User: The target is the MTTase N-terminal domain of ribosomal protein uS12 methylthiotransferase RimO from Gloeobacter violaceus.

Target sequence: ATIAVTHLGCEKNRIDTEHMLGLLAQAGYQIDSDEDKAEYVLVNTCSFIGPARTESVRTLVNLAEQGKKIIIAGCLPQMFRDELLKEIPEAVAIVGTGDYHRIVEVVERSRT

Starting antibody Fv, numbered sequentially along each chain: VH: QITLKESGPTLVKPTQTLTLTCTVSGFDLTDWNVHWIRQPPGKALEWLGVIDYDGGTNYNAAFMSRLTITKDNSKNQVVLTMNNMDPVDTATYYCARESIIAPDPAYWGQGTLVTVSS VL: DIQMTQSPSSLSASVGDRVTITCKASQDISDDLAWYQQKPGKAPKLLIYDARRRMTGVPDRFSGSGYGTDFTFTISSLQPEDIATYFCQQSHEEPMTFGQGTKLEIK

Predicted structure:
């Protein structure tokens, strides 16, 4: 399966995104820079408050409209897991802060 | 479960001050904006104002001179205060929270009818 | 303030009919438009956000379209439980403003 990434927010979050992508590549997933071609999109969210939350959610909704399978990581799913999953059923997996090392496990579980 | 509930007096005399309390459950006021919206009988909804997650407020200019919205995050309460009530202020008053996916009010209280009359 | 003009003000239709309600904004609001359903004595229920996107749990007979100033809300096949007042609301700028509503009745 092909995974693209969308990185939202601060540069500190970029390191976590690169770590997760490294683990996914080691597990055999193809990492593609072209979101238009990828079946899965990993969206790493930096903030859950105010304008940053709005930007993150608009990105998620736009990807859902494109029919992408969405992996949501970071602060947004950490704080609002249940409401987020309810409103964005295209989210096939979520990973909160502190659980980035489990990204492969979480993605593999979503595929069964 | 996300809930909001308005409470306060249902009858107010002209010139008096209205105080309504919105008690919330299932979310933290430090993470969400809460709106006050009213509906006069048989008329369109009117947005009164909002108190932001950080305590900032914005008011509809038509009501700004007599409207105050405050909150107590630890008590899960948002308070509407409206001075100098008039019979035209008779309406059902709602508090509401935005959804995670849009800024539009999605979770509404049941509303409370406030009648302003002599 | 942005004025929201809704038409018609009332509408009577039969079960199974296609119902269309329009909303016009006094200035460009891009897609920052919501549609609500309100039944007597109840709080409004958000059906559609961003002009066309349904809230979770809203039946797919409800749809919306438009961009800019002209917006349309459609019920593709009217059901008895759809008796309500419907109205639009813009969130493009504060104050949020609402259409005056369309009262929908079943013949």
């Amino acid at each position: 399966a092909t995974i693209a990434v969308t990185h939202l927010g601060c540069e500190k979050n970029r390191i976590d995104t690169e770590h997760m992508l490294g683990l996914l590549a080691q597990a055999g997933y193809q990492i593609d820079s072209d979101e238009d071609k990828a079946e899965y999109v990993l969206v790493n969210t930096c903030s859950f408050i105010g304008p940053a939350r709005t930007e993150s959610v608009r990105t998620l909704v736009n990807l859902a409209e494109q029919g992408k399978k969405i992996i949501i990581a970071g602060c947004l799913p950490q704080m609002f897991r249940d409401e987020l999953l309810k409103e964005i059923p295209e989210a096939v997996a979520i990973v909160g802060t502190g659980d980035y090392h489990r990204i492969v496990e979480v993605v593999e579980r979503s595929r069964t | 479960q996300i809930t909001l509930k308005e409470s306060g007096p249902t009858l107010v005399k002209p010139t008096q001050t209205l105080t309504l309390t919105c008690t919330v459950s299932g979310f933290d006021l430090t993470d969400w904006n809460v709106h006050w919206i009213r509906q006069p009988p048989g008329k369109a909804l009117e947005w009164l104002g909002v108190i932001d997650y950080d305590g900032g407020t914005n008011y509809n200019a038509a009501f700004m001179s007599r409207l105050t919205i405050t909150k107590d995050n630890s008590k899960n309460q948002v308070v509407l205060t409206m001075n100098n009530m008039d019979p035209v202020d008779t309406a059902t008053y709602y508090c509401a929270r935005e959804s995670i996916i849009a800024p539009d009010p999605a979770y509404w209280g049941q509303g409370t009818l406030v009648t302003v009359s002599s | 303030d942005i004025q929201m003009t809704q038409s018609p003000s009332s509408l009577s239709a039969s079960v199974g009919d296609r119902v269309t309600i329009t909303c016009k904004a006094s200035q460009d609001i891009s897609d920052d438009l919501a549609w609500y359903q309100q039944k007597p004595g109840k709080a409004p229920k958000l059906l559609i956000y961003d002009a066309r996107r349904r809230m979770t749990g809203v039946p797919d007979r409800f749809s919306g379209s438009g961009y800019g100033t002209d917006f349309t809300f459609t019920i593709s096949s009217l059901q008895p439980e759809d008796i309500a007042t419907y109205f639009c609301q813009q969130s493009h700028e504060e104050p949020m403003t609402f259409g005056q509503g369309t009262k929908l009745e079943i013949k």

Reply: The structures and binding effects here are model predictions, and experiments might show something different.

User: The first design has heavy I to V at position 100 and light R to N at position 52. Heavy I100 rests against target F80, E83, L84 and E87, with a backbone hydrogen bond to E83, while light R52 forms a salt bridge with target E65. Does the binder hold on any differently?

Reply: Yes, it is predicted to lose hold, so the starting design remains the current lead. Neither new residue can be placed reliably. A smaller hydrophobic side chain and a lost charge pair could both contribute.

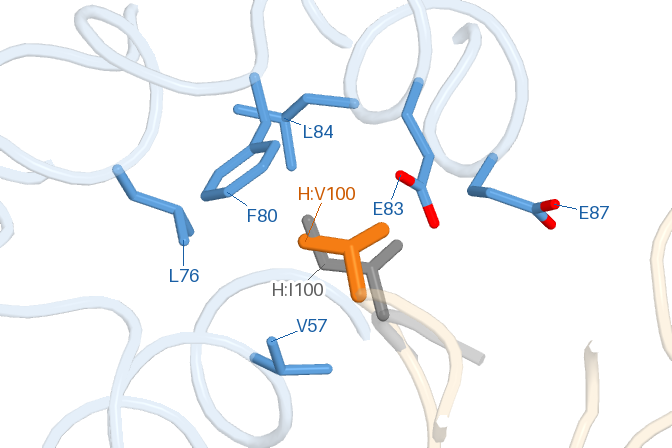
Heavy I to V at position 100, with the old side chain gray, the new one orange, and target V57, L76, F80, E83, L84 and E87 blue. In every panel, a dashed line is a polar contact in that particular model; the discussion ignores those that don't recur across predictions.

User: Heavy D31 touches target F80 and makes a backbone hydrogen bond to target R53. Would D to M at position 31 bind better or worse than the current lead?

Reply: Far better, by prediction, and this becomes the current lead. Heavy M31 keeps the backbone bond and lies against target F48, M79 and F80, while heavy I101 gains contact with target I88. A flexible, nonpolar side chain probably suits the hydrophobic patch better than a carboxylate, which is costly to remove from water.

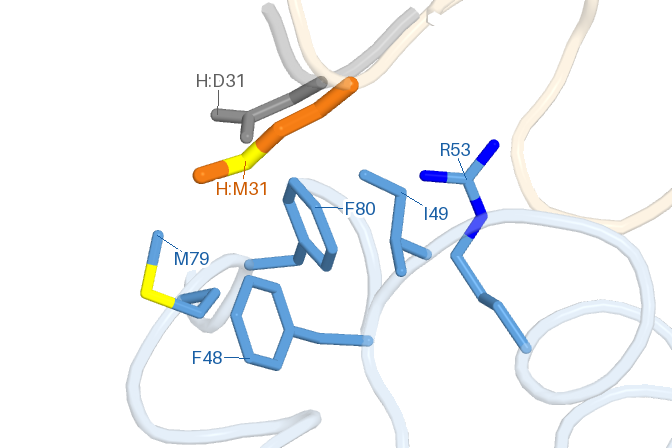
Heavy D to M at position 31, with target F48, I49, R53, M79 and F80.

User: Heavy Y107 leans on target E83. Does Y to R at position 107 make a stronger binder?

Reply: No, it is predicted to bind about as well, so the tyrosine stays. Heavy R107 forms salt bridges with target E83 and E87 but sits near target K86, whose positive charge may offset the gain.

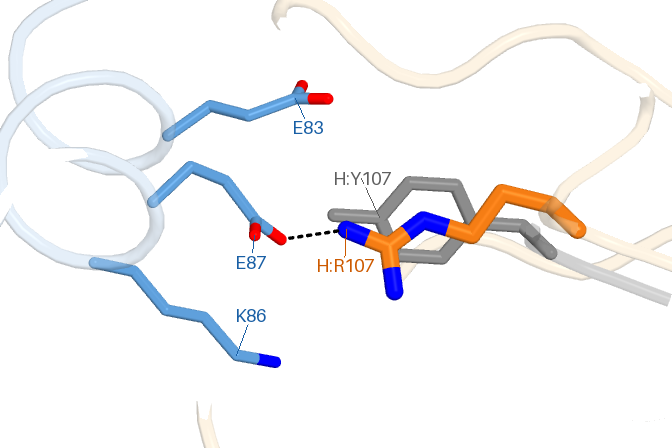
Heavy Y to R at position 107, with target E83, K86 and E87.

User: Heavy I100 still contacts target F80, E83, L84 and E87, and light R52 pairs with target E65. Will heavy I to V at position 100 with light R to T at position 52 engage the target more strongly?

Reply: No, much less strongly in the prediction, and neither replacement is kept. Their modelled placement is too uncertain to explain the drop, though threonine cannot supply arginine's charge.

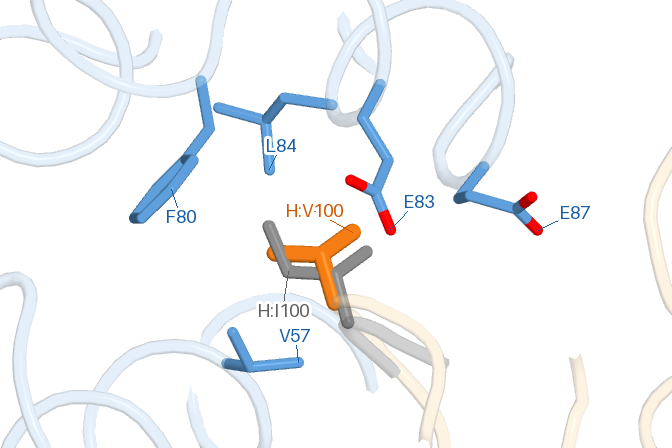
Heavy I to V at position 100, with target V57, F80, E83, L84 and E87.

User: I'm weighing heavy E to D at position 98 with light R to Q at position 53. In the current lead, heavy E98 makes a salt bridge to target R53, while light R53 touches target V61 and pairs with target E90. Is binding better or worse?

Reply: Worse; predicted binding drops sharply, and the current lead stands. Heavy D98 has no stable contact, perhaps because it is too short to reach target R53. Light Q53 touches target V61 and E65 and hydrogen bonds to the latter, but lacks a charge. Either lost salt bridge could matter.

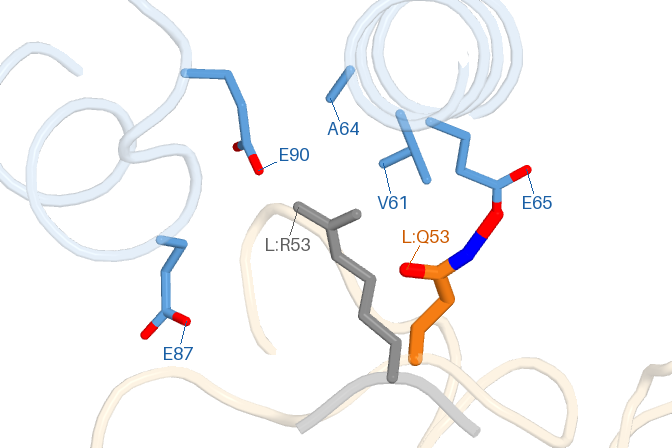
Light R to Q at position 53, with target V61, A64, E65, E87 and E90.

User: Heavy M31 covers target F48, M79 and F80, and light M55 only grazes target E87. Would heavy M to S at position 31 with light M to R at position 55 bind less well?

Reply: No, about as well by prediction, so both methionines stay. Heavy S31 keeps only the backbone bond to target R53, while light R55 gains a salt bridge to target E87. That gain may balance the lost packing, although neither replacement is assessed alone.

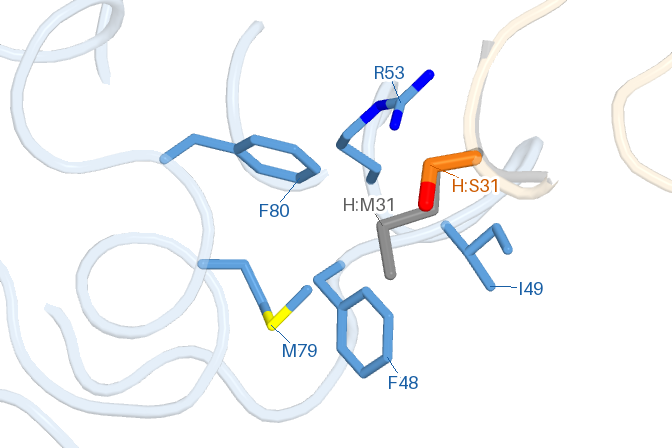
Heavy M to S at position 31, with target F48, I49, R53, M79 and F80.

User: Heavy A106 makes no lasting contact with the target. With A to G at position 106, does the binder hold on any differently?

Reply: Not really; the computed hold is the same, and the current lead is unchanged. Heavy G106 also stays clear of the target. The backbone bond between heavy I100 and target E83 disappears, suggesting that it is dispensable.

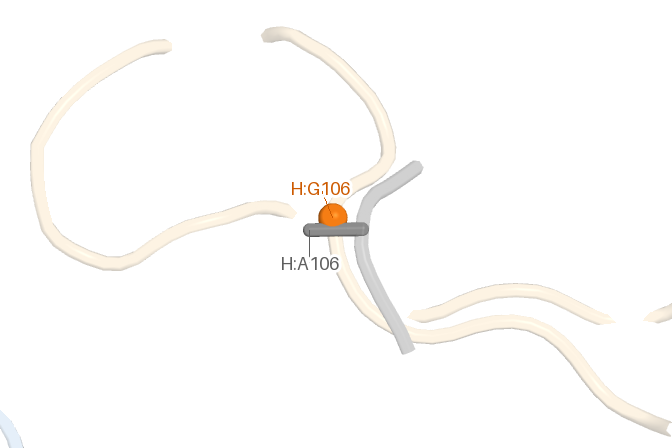
Heavy A to G at position 106, with no target residue close enough to draw.

User: Light D31 has no consistent target partner either. Would D to E at position 31 bind better or worse?

Reply: Neither; the prediction is about the same, and the replacement is left out. The longer light E31 just brushes target R58, apparently too little for a useful charge pair.

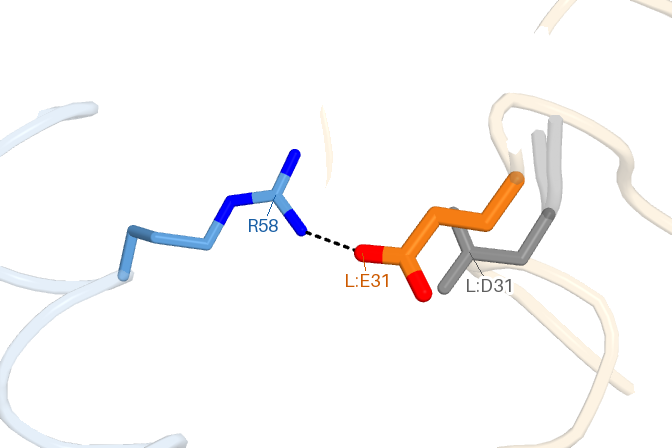
Light D to E at position 31, with target R58.

User: Heavy S99 skims target E83, and heavy Y107 rests against it. Do heavy S to T at position 99 and heavy Y to F at position 107 make a stronger binder?

Reply: No, a weaker one is predicted, so both are dropped. Each new residue only grazes target E83. Losing the tyrosine hydroxyl beside that carboxylate may hurt, or the branched threonine may disturb the loop.

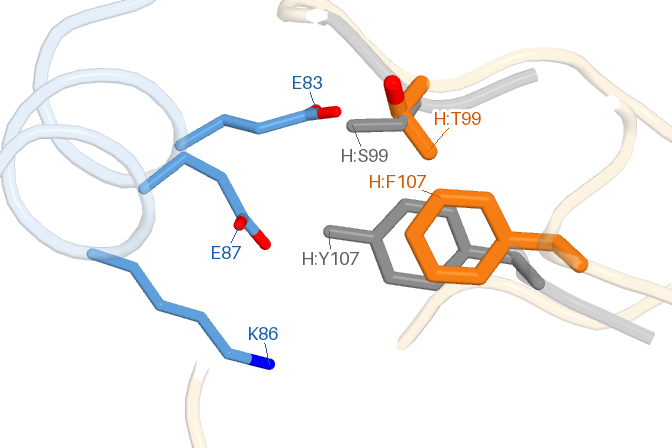
Heavy Y to F at position 107 and S to T at position 99, with target E83, K86 and E87.

User: Heavy E98 forms a salt bridge with target R53. Will E to R at position 98 let the binder engage more strongly?

Reply: No, it is expected to engage less strongly, and the glutamate stays. Heavy R98 makes only glancing contact with target P51, A52 and R53, and light R53 loses its packing against target V61. The likely cause is replacing an attractive charge pair with like charges.

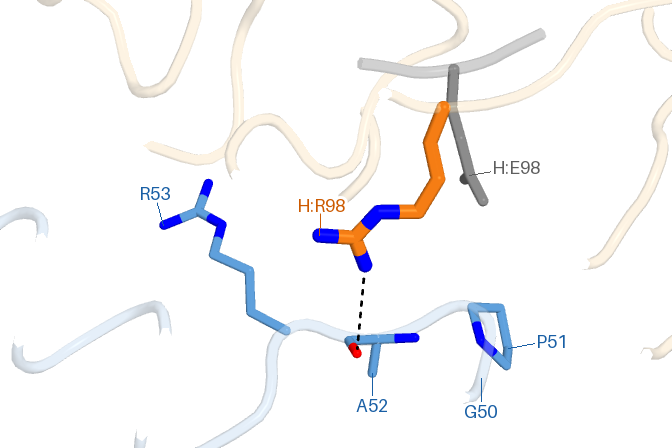
Heavy E to R at position 98, with target G50, P51, A52 and R53.

User: I'm considering heavy S to K at position 99, heavy I to V at position 100 and light D to K at position 50. Heavy S99 skims target E83, heavy I100 contacts target F80, E83, L84 and E87, and light D50 has no stable partner in this lead. Better or worse?

Reply: Worse; modelled binding falls steeply, and none is carried forward. Heavy K99 gains a salt bridge to target E87, and new backbone hydrogen bonds form. However, heavy V100 misses target L84, heavy M31 loses target F48, and light K50 touches target V61 while approaching the positive target R58. Repulsion and poorer packing may outweigh the added bonds.

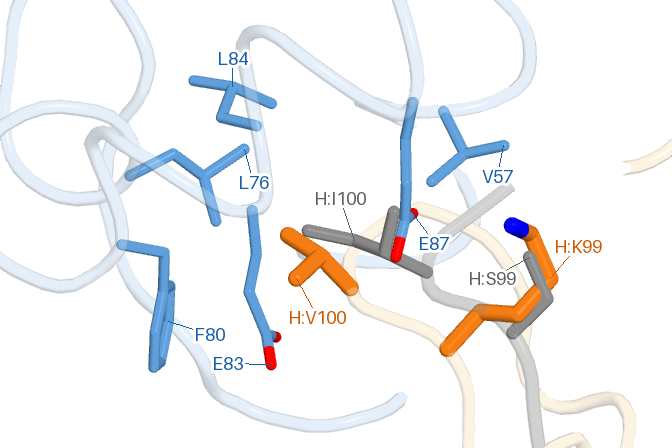
Heavy I to V at position 100 and S to K at position 99, with target V57, L76, F80, E83, L84 and E87.

User: Take heavy I to L at position 101, heavy A to G at position 106 and light M to I at position 55. Heavy I101 touches target V57, V61, E87 and I88, heavy A106 has no steady partner, and light M55 grazes target E87. Would this design bind less well?

Reply: No, it is predicted to bind better, and all three enter the current lead. Heavy L101 touches only target E87, light I55 grazes it, and heavy G106 remains out of contact. Light T56 gains a hydrogen bond to the backbone of target E87, while heavy I100 loses its bond to target E83. These contacts do not readily explain the gain. The glycine alone is neutral, which points to the other replacements or the combination.

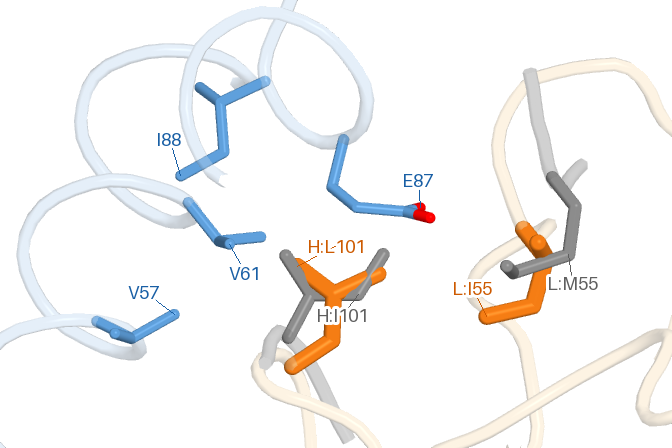
Heavy I to L at position 101 and light M to I at position 55, with target V57, V61, E87 and I88.

User: Now heavy L101 rests on target E87, and heavy Y107 hydrogen bonds to target E83. With heavy L to F at position 101 and heavy Y to L at position 107, does the hold change?

Reply: Yes, the predicted hold is far weaker, so the current lead stays. Heavy F101 reaches target V57 and E87, but heavy L107 loses touch with the target and heavy I100 no longer meets target E87. The ring may crowd its neighbour, and a leucine side chain cannot replace the hydrogen bond.

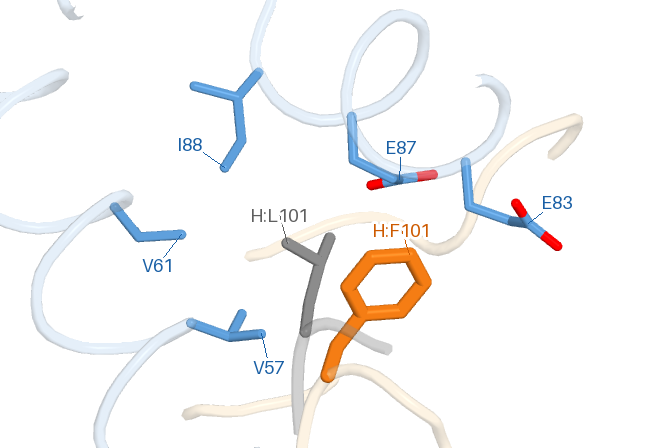
Heavy L to F at position 101, with target V57, V61, E83, E87 and I88.

User: Consider heavy Y to H at position 107, light Y to L at position 49 and light R to F at position 53. Heavy Y107 bonds to target E83, and light Y49, in the framework, brushes target V61. Light R53 touches target V61, hydrogen bonds to target N62 and pairs with target E65. Would binding be better or worse?

Reply: Far worse than the current lead, by prediction, so none is kept. Heavy H107 preserves the bond to target E83, light L49 has no stable contact, and light F53 retains only target V61. Light T56 gains contact with target K86. The lost polar contacts at light 53 are a plausible cause, though not an isolated one.

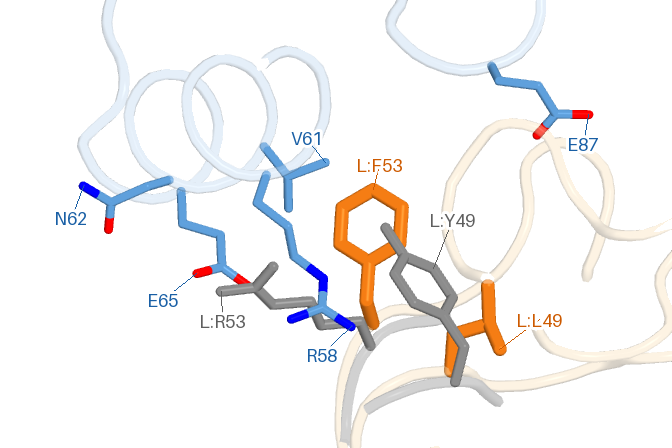
Light R to F at position 53 and Y to L at position 49, with target R58, V61, N62, E65 and E87.

User: Heavy I100 now touches target F80, E83 and E87, while heavy A102 has no lasting contact. Do heavy I to F at position 100 and heavy A to T at position 102 make a stronger binder?

Reply: Yes, stronger in the prediction, and this becomes the current lead. Heavy F100 keeps those contacts and adds target V57 and L84, heavy T102 skims target R58, and heavy P103 meets target T54. Light T56 shifts its bond from the backbone of target E87 to the side chain. Fuller hydrophobic packing may outweigh the loss of the heavy R97 salt bridge and heavy Y107 hydrogen bond to target E83, but the two replacements cannot be credited separately.

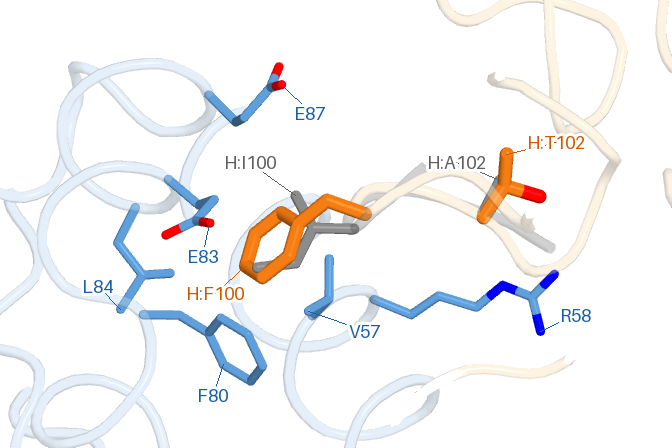
Heavy I to F at position 100 and A to T at position 102, with target V57, R58, F80, E83, L84 and E87.

User: Which design is best overall, and what does this target want from a binder?

Reply: The best carries heavy M31, F100, L101, T102 and G106 with light I55. It is predicted to bind far better than the start, with a confidently modelled interface.

Its sequence: VH: QITLKESGPTLVKPTQTLTLTCTVSGFDLTMWNVHWIRQPPGKALEWLGVIDYDGGTNYNAAFMSRLTITKDNSKNQVVLTMNNMDPVDTATYYCARESFLTPDPGYWGQGTLVTVSS VL: DIQMTQSPSSLSASVGDRVTITCKASQDISDDLAWYQQKPGKAPKLLIYDARRRITGVPDRFSGSGYGTDFTFTISSLQPEDIATYFCQQSHEEPMTFGQGTKLEIK

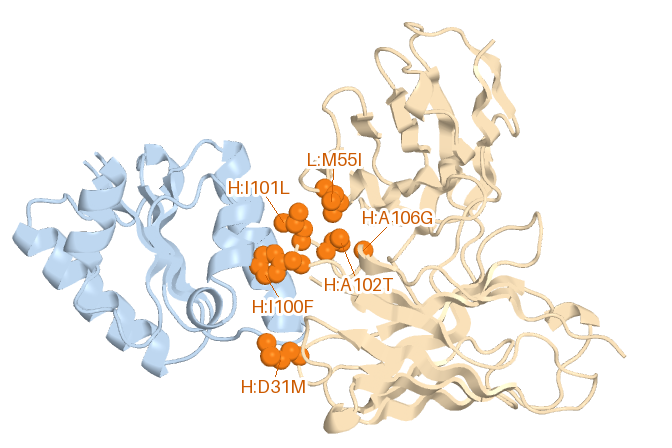
The whole final complex, with the target pale blue, the binder pale orange and side chains that differ from the start as orange spheres.

The predictions favor nonpolar packing around target F80. The clearest case is methionine at heavy 31, against target F48, I49, M79 and F80. Phenylalanine at heavy 100, favored together with T102, spans target V57, F80 and L84. The aromatic heavy W32 and Y53 also line the interface, though neither is varied.

Around that core, the predictions favor matched charges: glutamate at heavy 98 for target R53, aspartate at light 50 for target R58, and arginines at light 52 and 53 for target E65. They argue against arginine at heavy 98 and, from combined replacements only, against shortening heavy 98 or 100, placing lysine at light 50, removing those light arginines, or making heavy 107 wholly nonpolar. Designs that add salt bridges to target E83 or E87 show no predicted gain.